Scientist: Which surface does the binder cover? The target is a YD repeat-containing protein from an unclassified Prevotella, possibly just one domain, and the binder is a nanobody, numbered sequentially.

Target: MRKVVFSILLLMSLSANAQQRQISYVETSSSGSWYHVYDTNGKKITTLAQQSVGELIGWSAEIIVTKSGSWYKILDPQGKTLKTMSEQTLGTVISVSGNTFTSRSGNWISIYDKTGRKISSRPAN

Starting nanobody: QVQLQESGGGLVQAGGSLRLSCAVSGIIFPIYDIYWYRQAPGKQRELVAIITSGGSTDYADSAKGRFTISRDNTKNTVYLQMDNLKPEDTAVYYCNAQGRLRLYWGQGTQVTVSS

Predicted complex (target, then binder):
């Protein structure tokens, strides 16, 4: 139910000046086999095969997070792998926002940057 | 035609070293991420190491500190240097190339570590 992000990203695309393309949305094909990644102008950035990149966990304007078996991948908008991280390290990824993602492992909530560096952690409430 | 050919497996005593190679043809090698997996008899296939197209590396906990993955884009080849080998490392080792749209598997090479 978070469609407001699309409107904000559309406005930002009007001001872009040779910057990296940003993700407006990720469309899962009806078969589930493909993820089509679109920019804020509605143009396709890339297509990802679920069989190759894994299950889609979430995305932001800047990154895509997938999971295959016990391993998460952090992808840029073009589908290039920036980092892989084990589920043992991360626990469960619960949110993807901007250039970061958030995970829960036991009673700990941690925020990571897109290169897999832990930015912060705190006990869950 | 895409081919991934592993080599360098064999029999080695515990504490020894082996260097595996995976020679790749039929793809644009520099844009692929390359993985080493292994499968011991009666066990599920497990990830050992990854090297991304950009050269970033990652390792399963069982391999950290003992195994080193590297790639040579001029030879379209990925290597797995395995040091301080243990009987638990006995398995068939497979290379796997993953791109945006497709993935490919090699046929595997046997590594046997005796005590």
């Amino acid at each position: 139910m978070r469609k407001v992000v699309f409107s904000i990203l559309l406005l930002m695309s009007l001001s872009a000046n040779a910057q990296q393309r940003q993700i407006s949305y990720v469309e899962t094909s009806s078969s589930g086999s493909w993820y089509h990644v679109y920019d804020t102008n509605g143009k396709k950035i890339t297509t990802l095969a679920q069989q190759s990149v894994g299950e889609l966990i979430g995305w932001s304007a800047e990154i895509i997070v997938t999971k295959s078996g016990s391993w998460y991948k952090i992808l840029d908008p073009q589908g290039k792998t920036l980092k892989t991280m084990s589920e043992q390290t991360l626990g469960t990824v619960i949110s993807v926002s901007g250039n970061t993602f958030t995970s829960r492992s036991g009673n700990w909530i941690s925020i990571y940057d897109k290169t897999g560096r832990k930015i912060s952690s705190r006990p869950a409430n | 035609q895409v081919q991934l050919q592993e080599s360098g497996g064999g029999l080695v005593q515990a504490g020894g070293s082996l260097r595996l190679s995976c020679a790749v043809s039929g793809i644009i090698f520099p844009i692929y991420d390359i993985y080493w997996y292994r499968q011991a008899p009666g066990k599920q296939r497990e990830l050992v190491a990854i090297i991304t197209s950009g050269g970033s590396t990652d390792y399963a906990d069982s391999a950290k500190g003992r195994f080193t993955i590297s790639r040579d884009n001029t030879k379209n080849t990925v290597y797995l240097q395995m040091d301080n080998l243990k009987p638990e490392d006995t398995a068939v080792y497979y290379c796997n190339a993953q791109g945006r749209l497709r993935l490919y598997w090699g046929q595997g090479t046997q590594v046997t570590v005796s005590s």

Colleague: It covers a largely polar patch of strands, loops and short helical stretches. CDR3 lies along target residues 46 to 52, while CDR1, CDR2 and the framework meet the target's Trp71, Lys73, Thr81 and Thr84. All structures and outcomes here come from structure prediction, with no binding measured.

Scientist: The starting design is the current lead. In the binder, Thr52 of CDR2 rests on target Thr81, and Gln98 of CDR3 hydrogen-bonds to target Lys73. What does Thr52Ser + Gln98Trp do?

Colleague: The predicted effect is strongly negative, and the variant cannot be placed reliably. Losing a methyl group or swapping a polar amide for a bulky ring could each contribute.

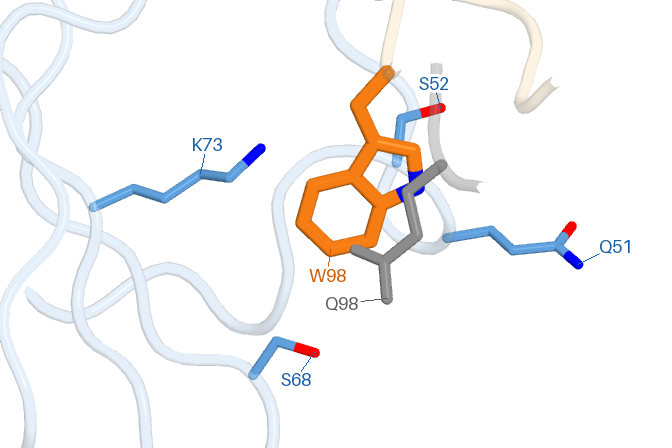
Gln98Trp near target Gln51, Ser52, Ser68 and Lys73, with the old side chain gray, the new one orange and target residues blue. In every panel, a dashed line is a polar contact in that particular model; the text goes by what most predictions agree on, which may be fewer bonds.

Scientist: And Tyr35Thr + Asp58Leu + Arg100Leu? Tyr35 in CDR1 hydrogen-bonds to target Lys73, Asp58 in CDR2 lies against target Trp71, and Arg100 in CDR3 bonds and packs along target residues 46 to 49.

Colleague: That is expected to hurt badly, leaving no dependable binding mode. Three polar side chains are shortened or made hydrophobic together, so none can be singled out.

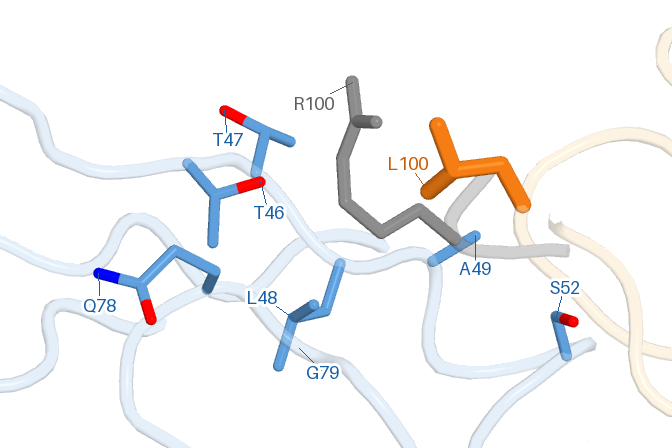
Arg100Leu, overlaid on the earlier pose, near target Thr46, Thr47, Leu48 and Ala49.

Scientist: What about Asp58Gly + Leu103Tyr? Asp58 touches target Trp71, and Leu103 in CDR3 sits against target Ser52.

Colleague: The predicted effect is very negative, with the docking uncertain. Glycine removes one contacting side chain and tyrosine may crowd the other site, but their effects cannot be separated.

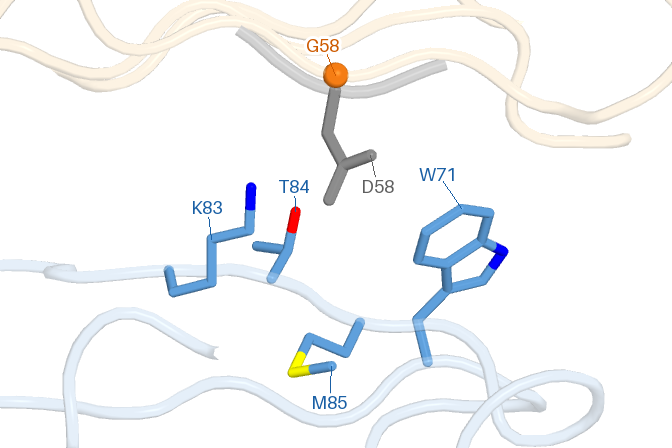
Asp58Gly, overlaid on the earlier pose, near target Trp71, Lys83, Thr84 and Met85.

Scientist: Asp33 in CDR1 hydrogen-bonds to target Thr81, which binder Thr52 also touches, and Arg100 follows the target's Thr46 strand. How does Asp33Tyr + Thr52Leu + Arg100Gln fare?

Colleague: It is expected to hurt greatly, and no trustworthy complex emerges. Two larger side chains may crowd target Thr81, while glutamine lacks arginine's reach and charge.

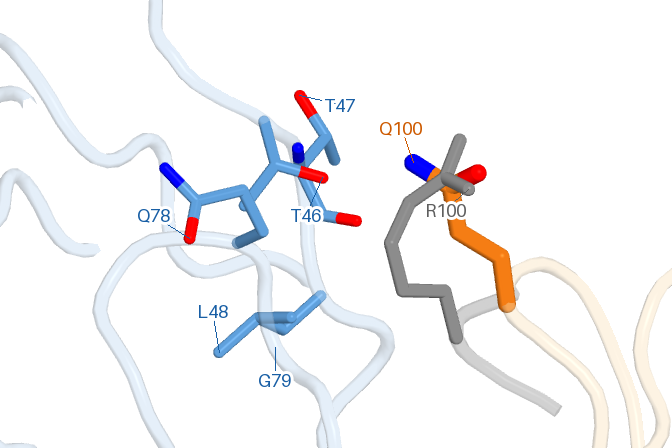
Arg100Gln, overlaid on the earlier pose, near target Thr46, Thr47 and Leu48.

Scientist: Gly99 in CDR3 hydrogen-bonds through its backbone to target Ser52. What happens with Gly99Asp?

Colleague: The predicted effect is strongly positive, and this becomes the current lead. The backbone bond stays, and binder Asp58 gains a salt bridge to target Lys83. The new side chain shows no contact of its own, so the benefit may be indirect, perhaps from restricting a flexible loop.

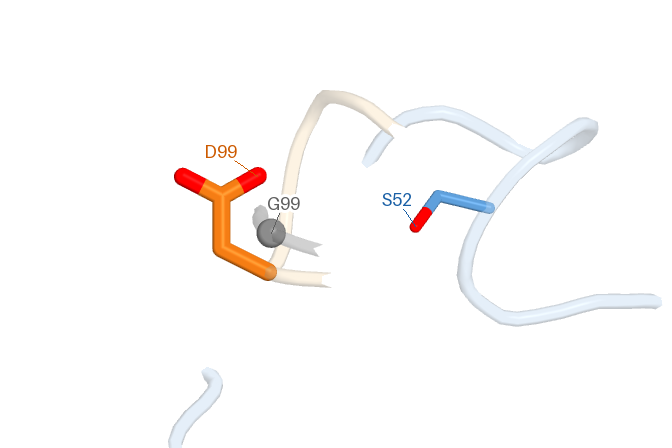
Gly99Asp beside target Ser52.

Scientist: Given that salt bridge to target Lys83, what does Asp58Ser do?

Colleague: The predicted effect is about neutral, so the lead stays. Serine hydrogen-bonds to the backbone of target Thr84. Binder Thr57 adds a backbone bond to target Lys83, and binder Ile50 and Arg100 pick up packing on target Trp71 and Gly79, respectively. These may offset the lost charge pair.

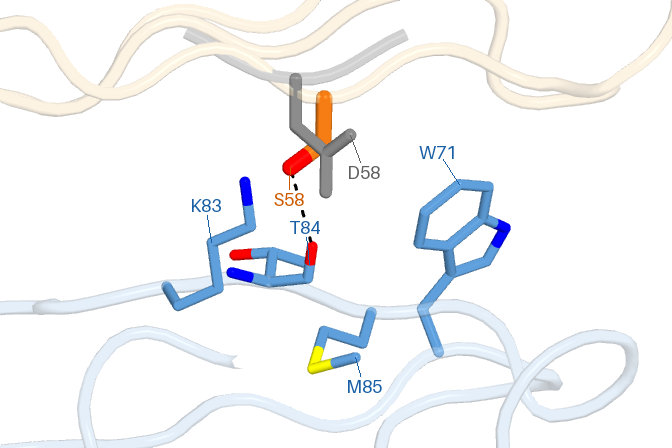
Asp58Ser among target Trp71, Lys83, Thr84 and Met85.

Scientist: And Thr52Ser alone, where the binder's threonine rests on target Thr81?

Colleague: It is expected to hurt. Serine only grazes that residue, suggesting that threonine's methyl group supplies useful contact.

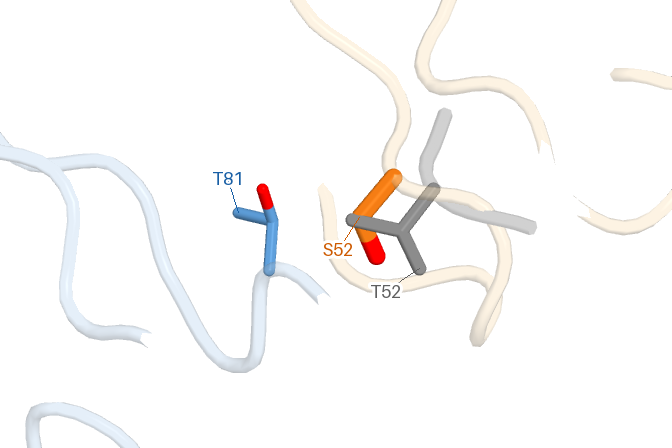
Thr52Ser beside target Thr81.

Scientist: In CDR2, Ser53 brushes target Lys80 and Ser56 brushes target Lu82's side of the patch. What about Ser53Trp + Ser56Pro?

Colleague: The predicted effect is sharply negative. Neither new residue holds a contact with the target. So little contact is lost that the cause may lie in the loop's shape, which proline or a large ring could disturb.

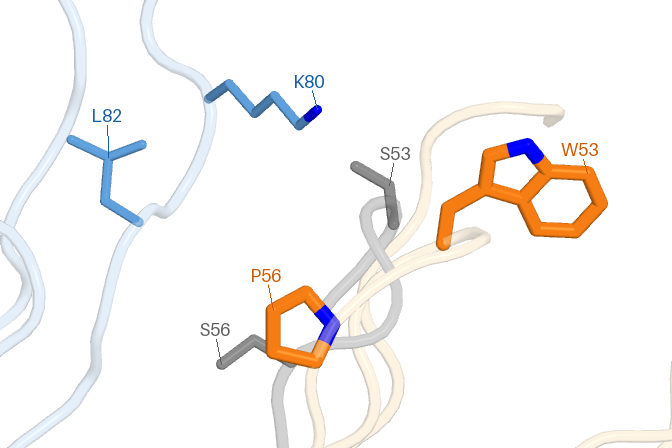
Ser53Trp and Ser56Pro near target Lys80 and Leu82.

Scientist: Also in CDR2, Ile50 packs against target Thr84, Thr52 against target Thr81, and Ser53 skims target Lys80. How about Ile50Thr + Thr52Asn + Ser53Thr?

Colleague: This is expected to help, and all three carry forward into the current lead. Thr50 keeps its packing, Thr53 remains peripheral, and Asn52 hydrogen-bonds to the backbone of target Thr81. Binder Tyr35, Asp58 and Ala60 gain packing on target Lys73, Thr84 and Trp71, respectively. Compact polar residues may seat better here, though the credit belongs to the set.

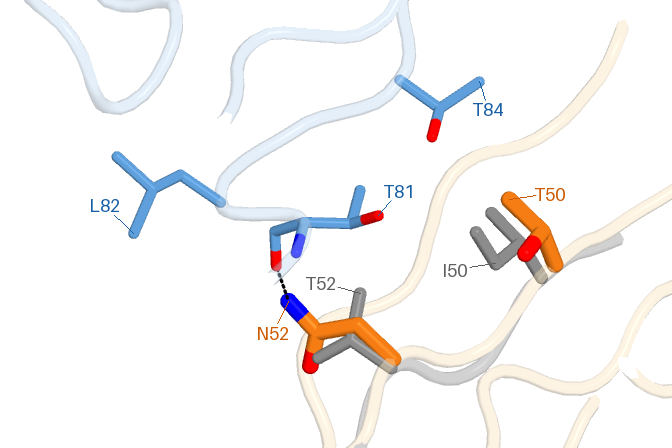
Thr52Asn and Ile50Thr near target Thr81, Leu82 and Thr84.

Scientist: What does Asn52Phe do, replacing the amide that bonds to target Thr81's backbone?

Colleague: Its predicted effect is heavily negative. The ring touches target Thr81, Lys83 and Thr84 but cannot make that bond. Binder Asp33 loses its bond to target Thr81, and binder Thr50 and Asp58 stop packing on target Thr84, although Asp58 gains a hydrogen bond there. The ring apparently makes its contacts at its neighbors' expense.

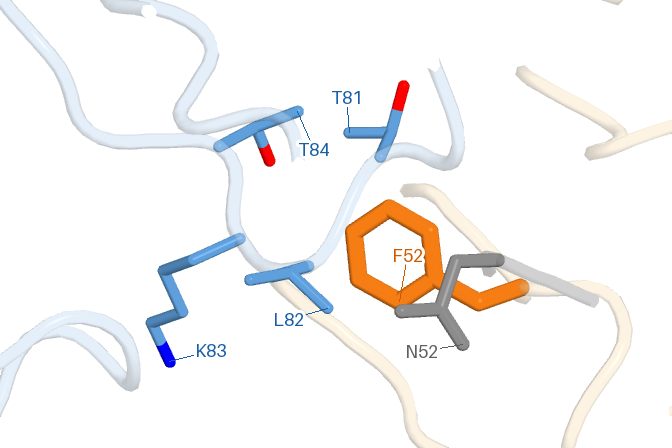
Asn52Phe among target Thr81, Leu82, Lys83 and Thr84.

Scientist: Asp58 now packs on target Lys83 and Thr84, pairing with the first's charge and bonding to the second's backbone. Leu101 in CDR3 rests on target Thr47. What of Asp58Asn + Leu101Ile?

Colleague: Conservative as they look, together they are expected to hurt severely, and the binder's placement becomes unreliable. Asparagine removes the charge and isoleucine branches closer to the backbone; either could matter.

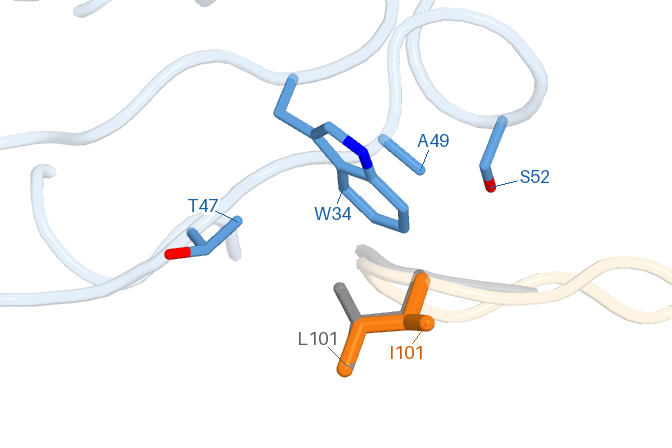
Leu101Ile, overlaid on the earlier pose, near target Trp34, Thr47, Ala49 and Ser52.

Scientist: And Asp33Ser + Asp99Gly? Asp33 bonds to target Thr81, and Asp99's backbone to target Ser52.

Colleague: The predicted effect is strongly negative, with no well-defined complex. Restoring glycine undoes an earlier gain, which probably contributes, but the shorter serine might also miss its partner.

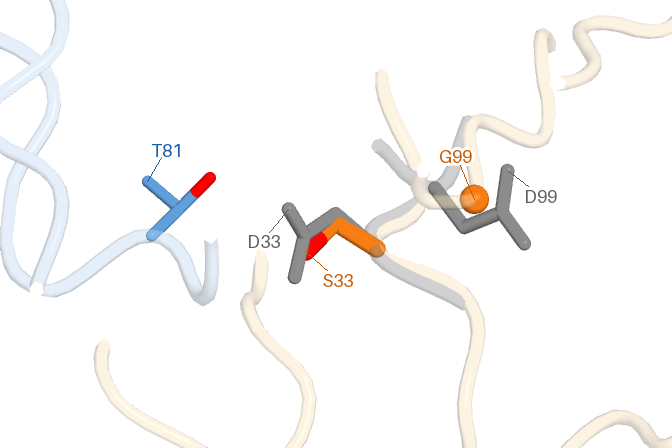
Asp99Gly and Asp33Ser, overlaid on the earlier pose, with target Thr81.

Scientist: What if Asp33Leu alone changes that partner of target Thr81?

Colleague: It is expected to hurt a great deal, and no credible docking remains. Leucine is roughly similar in shape but has neither charge nor hydrogen-bonding atoms in its side chain, so this site probably needs aspartate's polar chemistry.

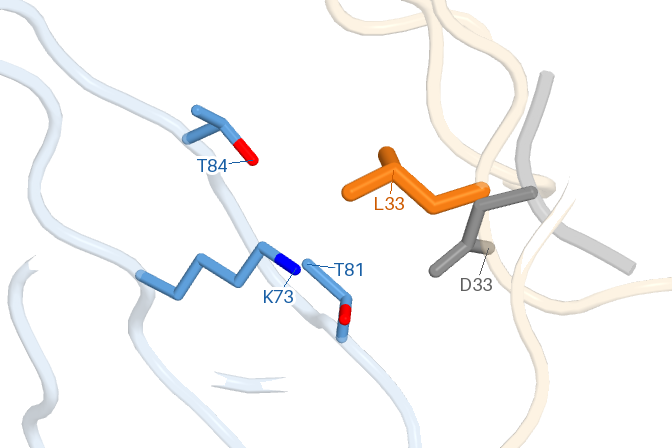
Asp33Leu near target Lys73, Thr81 and Thr84.

Scientist: How does Asp58Ser fare in the current lead, where the aspartate engages both Lys83 and Thr84 of the target?

Colleague: This time the predicted effect is negative. Serine hydrogen-bonds to target Lys83 and the Thr84 backbone, and binder Thr57 again bonds to target Lys83. But the salt bridge and aspartate's packing go, as does binder Ala60's contact with target Trp71. With the revised CDR2, there seems to be more to lose.

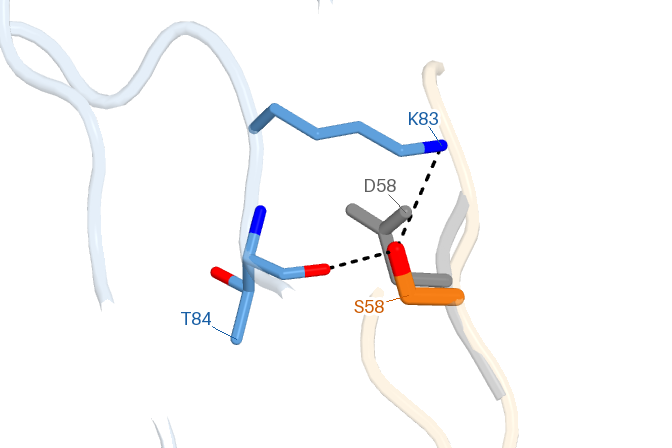
Asp58Ser beside target Lys83 and Thr84.

Scientist: Arg102 in CDR3 makes a backbone hydrogen bond to target Ser52. What about Arg102Leu?

Colleague: It is expected to make little difference, and the lead keeps arginine. Leucine has only a glancing contact with target Ser52, suggesting that neither the bond nor the charge is essential.

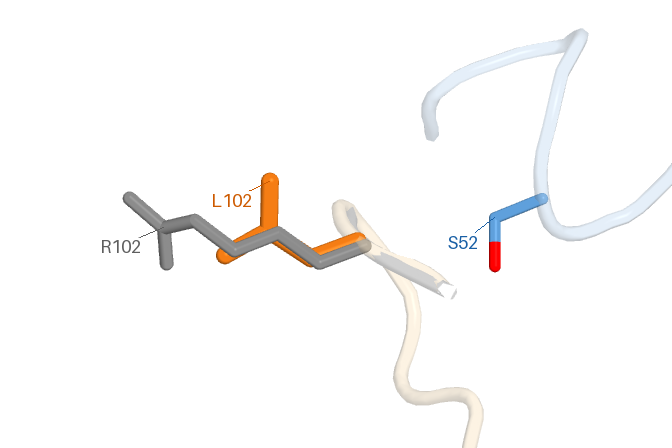
Arg102Leu beside target Ser52.

Scientist: Ile34 in CDR1 has no lasting target contact, while Gln98 bonds to target Lys73. What does Ile34Met + Gln98Thr do?

Colleague: The predicted effect is positive, and both join the current lead. Met34 still has no steady contact. Thr98 trades the lysine bond for packing on target Ser52, to which binder Leu101 gains a backbone bond. A shorter residue may let CDR3 settle closer, though methionine could act from within the nanobody.

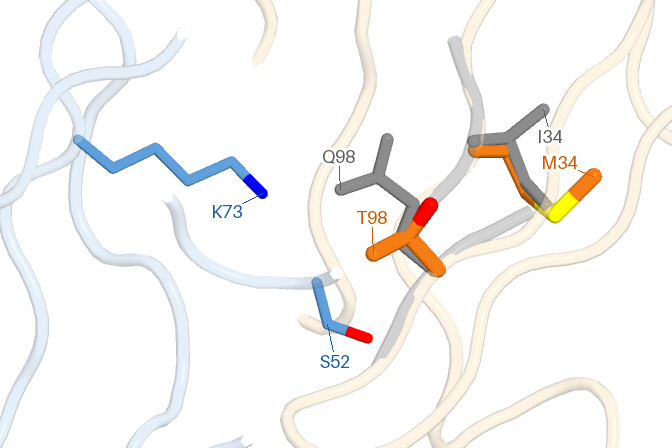
Gln98Thr and Ile34Met with target Ser52 and Lys73.

Scientist: And Asp58Ser + Leu101Phe + Arg102Lys? Asp58 holds target Lys83 and Thr84, Leu101 rests on target Thr47, and the backbones of Leu101 and Arg102 bond to target Ser52.

Colleague: That is expected to hurt considerably. Phe101 and Lys102 keep those contacts, but Ser58 retains only the bond to target Thr84's backbone. Binder Thr57 gains a bond to target Lys83, while binder Ala60 leaves target Trp71. Binder Arg100 gains packing on target Thr46 but loses its bond to the Thr47 backbone. Serine's earlier cost probably recurs, and the CDR3 replacements may add to it.

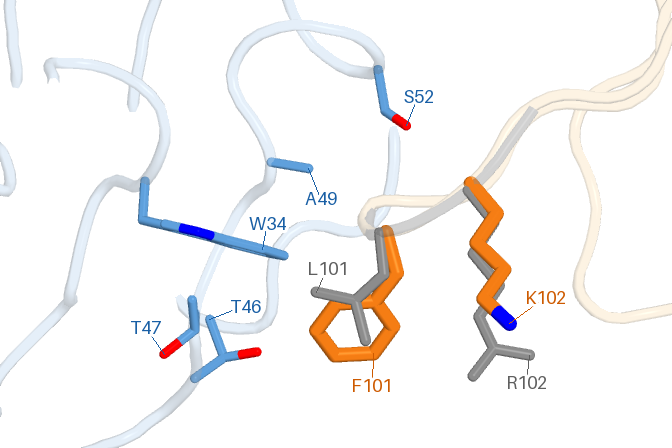
Leu101Phe and Arg102Lys near target Trp34, Thr46, Thr47, Ala49 and Ser52.

Scientist: Which design is best overall?

Colleague: The one carrying Ile34Met + Ile50Thr + Thr52Asn + Ser53Thr + Gln98Thr + Gly99Asp. Its interface is confidently modelled, and its predicted improvement over the start is large.

Final nanobody: QVQLQESGGGLVQAGGSLRLSCAVSGIIFPIYDMYWYRQAPGKQRELVATINTGGSTDYADSAKGRFTISRDNTKNTVYLQMDNLKPEDTAVYYCNATDRLRLYWGQGTQVTVSS

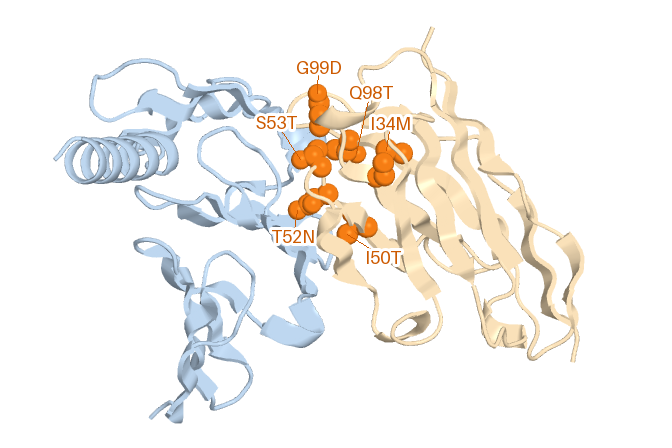
The final complex, with the target pale blue, the binder pale orange and side chains that differ from the start as orange spheres.

Scientist: So what does this target want from a binder?

Colleague: Around target residues 81 to 84, the predictions favor compact polar side chains: Asp33 bonding to target Thr81, Asn52 reaching that residue's backbone, Thr50 against target Thr84, and Asp58 pairing with target Lys83. Binder Tyr35 holds target Lys73, and framework Leu47 and Ala60 cover target Trp71.

In CDR3, they favor aspartate over glycine at 99, the clearest single gain. The best design also has a small Thr98 against target Ser52, a long polar Arg100 along target residues 46 to 49, and Leu101 and Leu103 on target Thr47 and Gln51, though none of those four is varied alone. Binder position 102 tolerates leucine.

The predictions argue against leucine at binder position 33, phenylalanine or serine at 52, and serine at 58 once CDR2 is revised. Other added aromatic rings fare poorly too, but only in combinations. A side chain that fits this polar surface and preserves its neighbors' contacts is favored over one that simply touches more of it.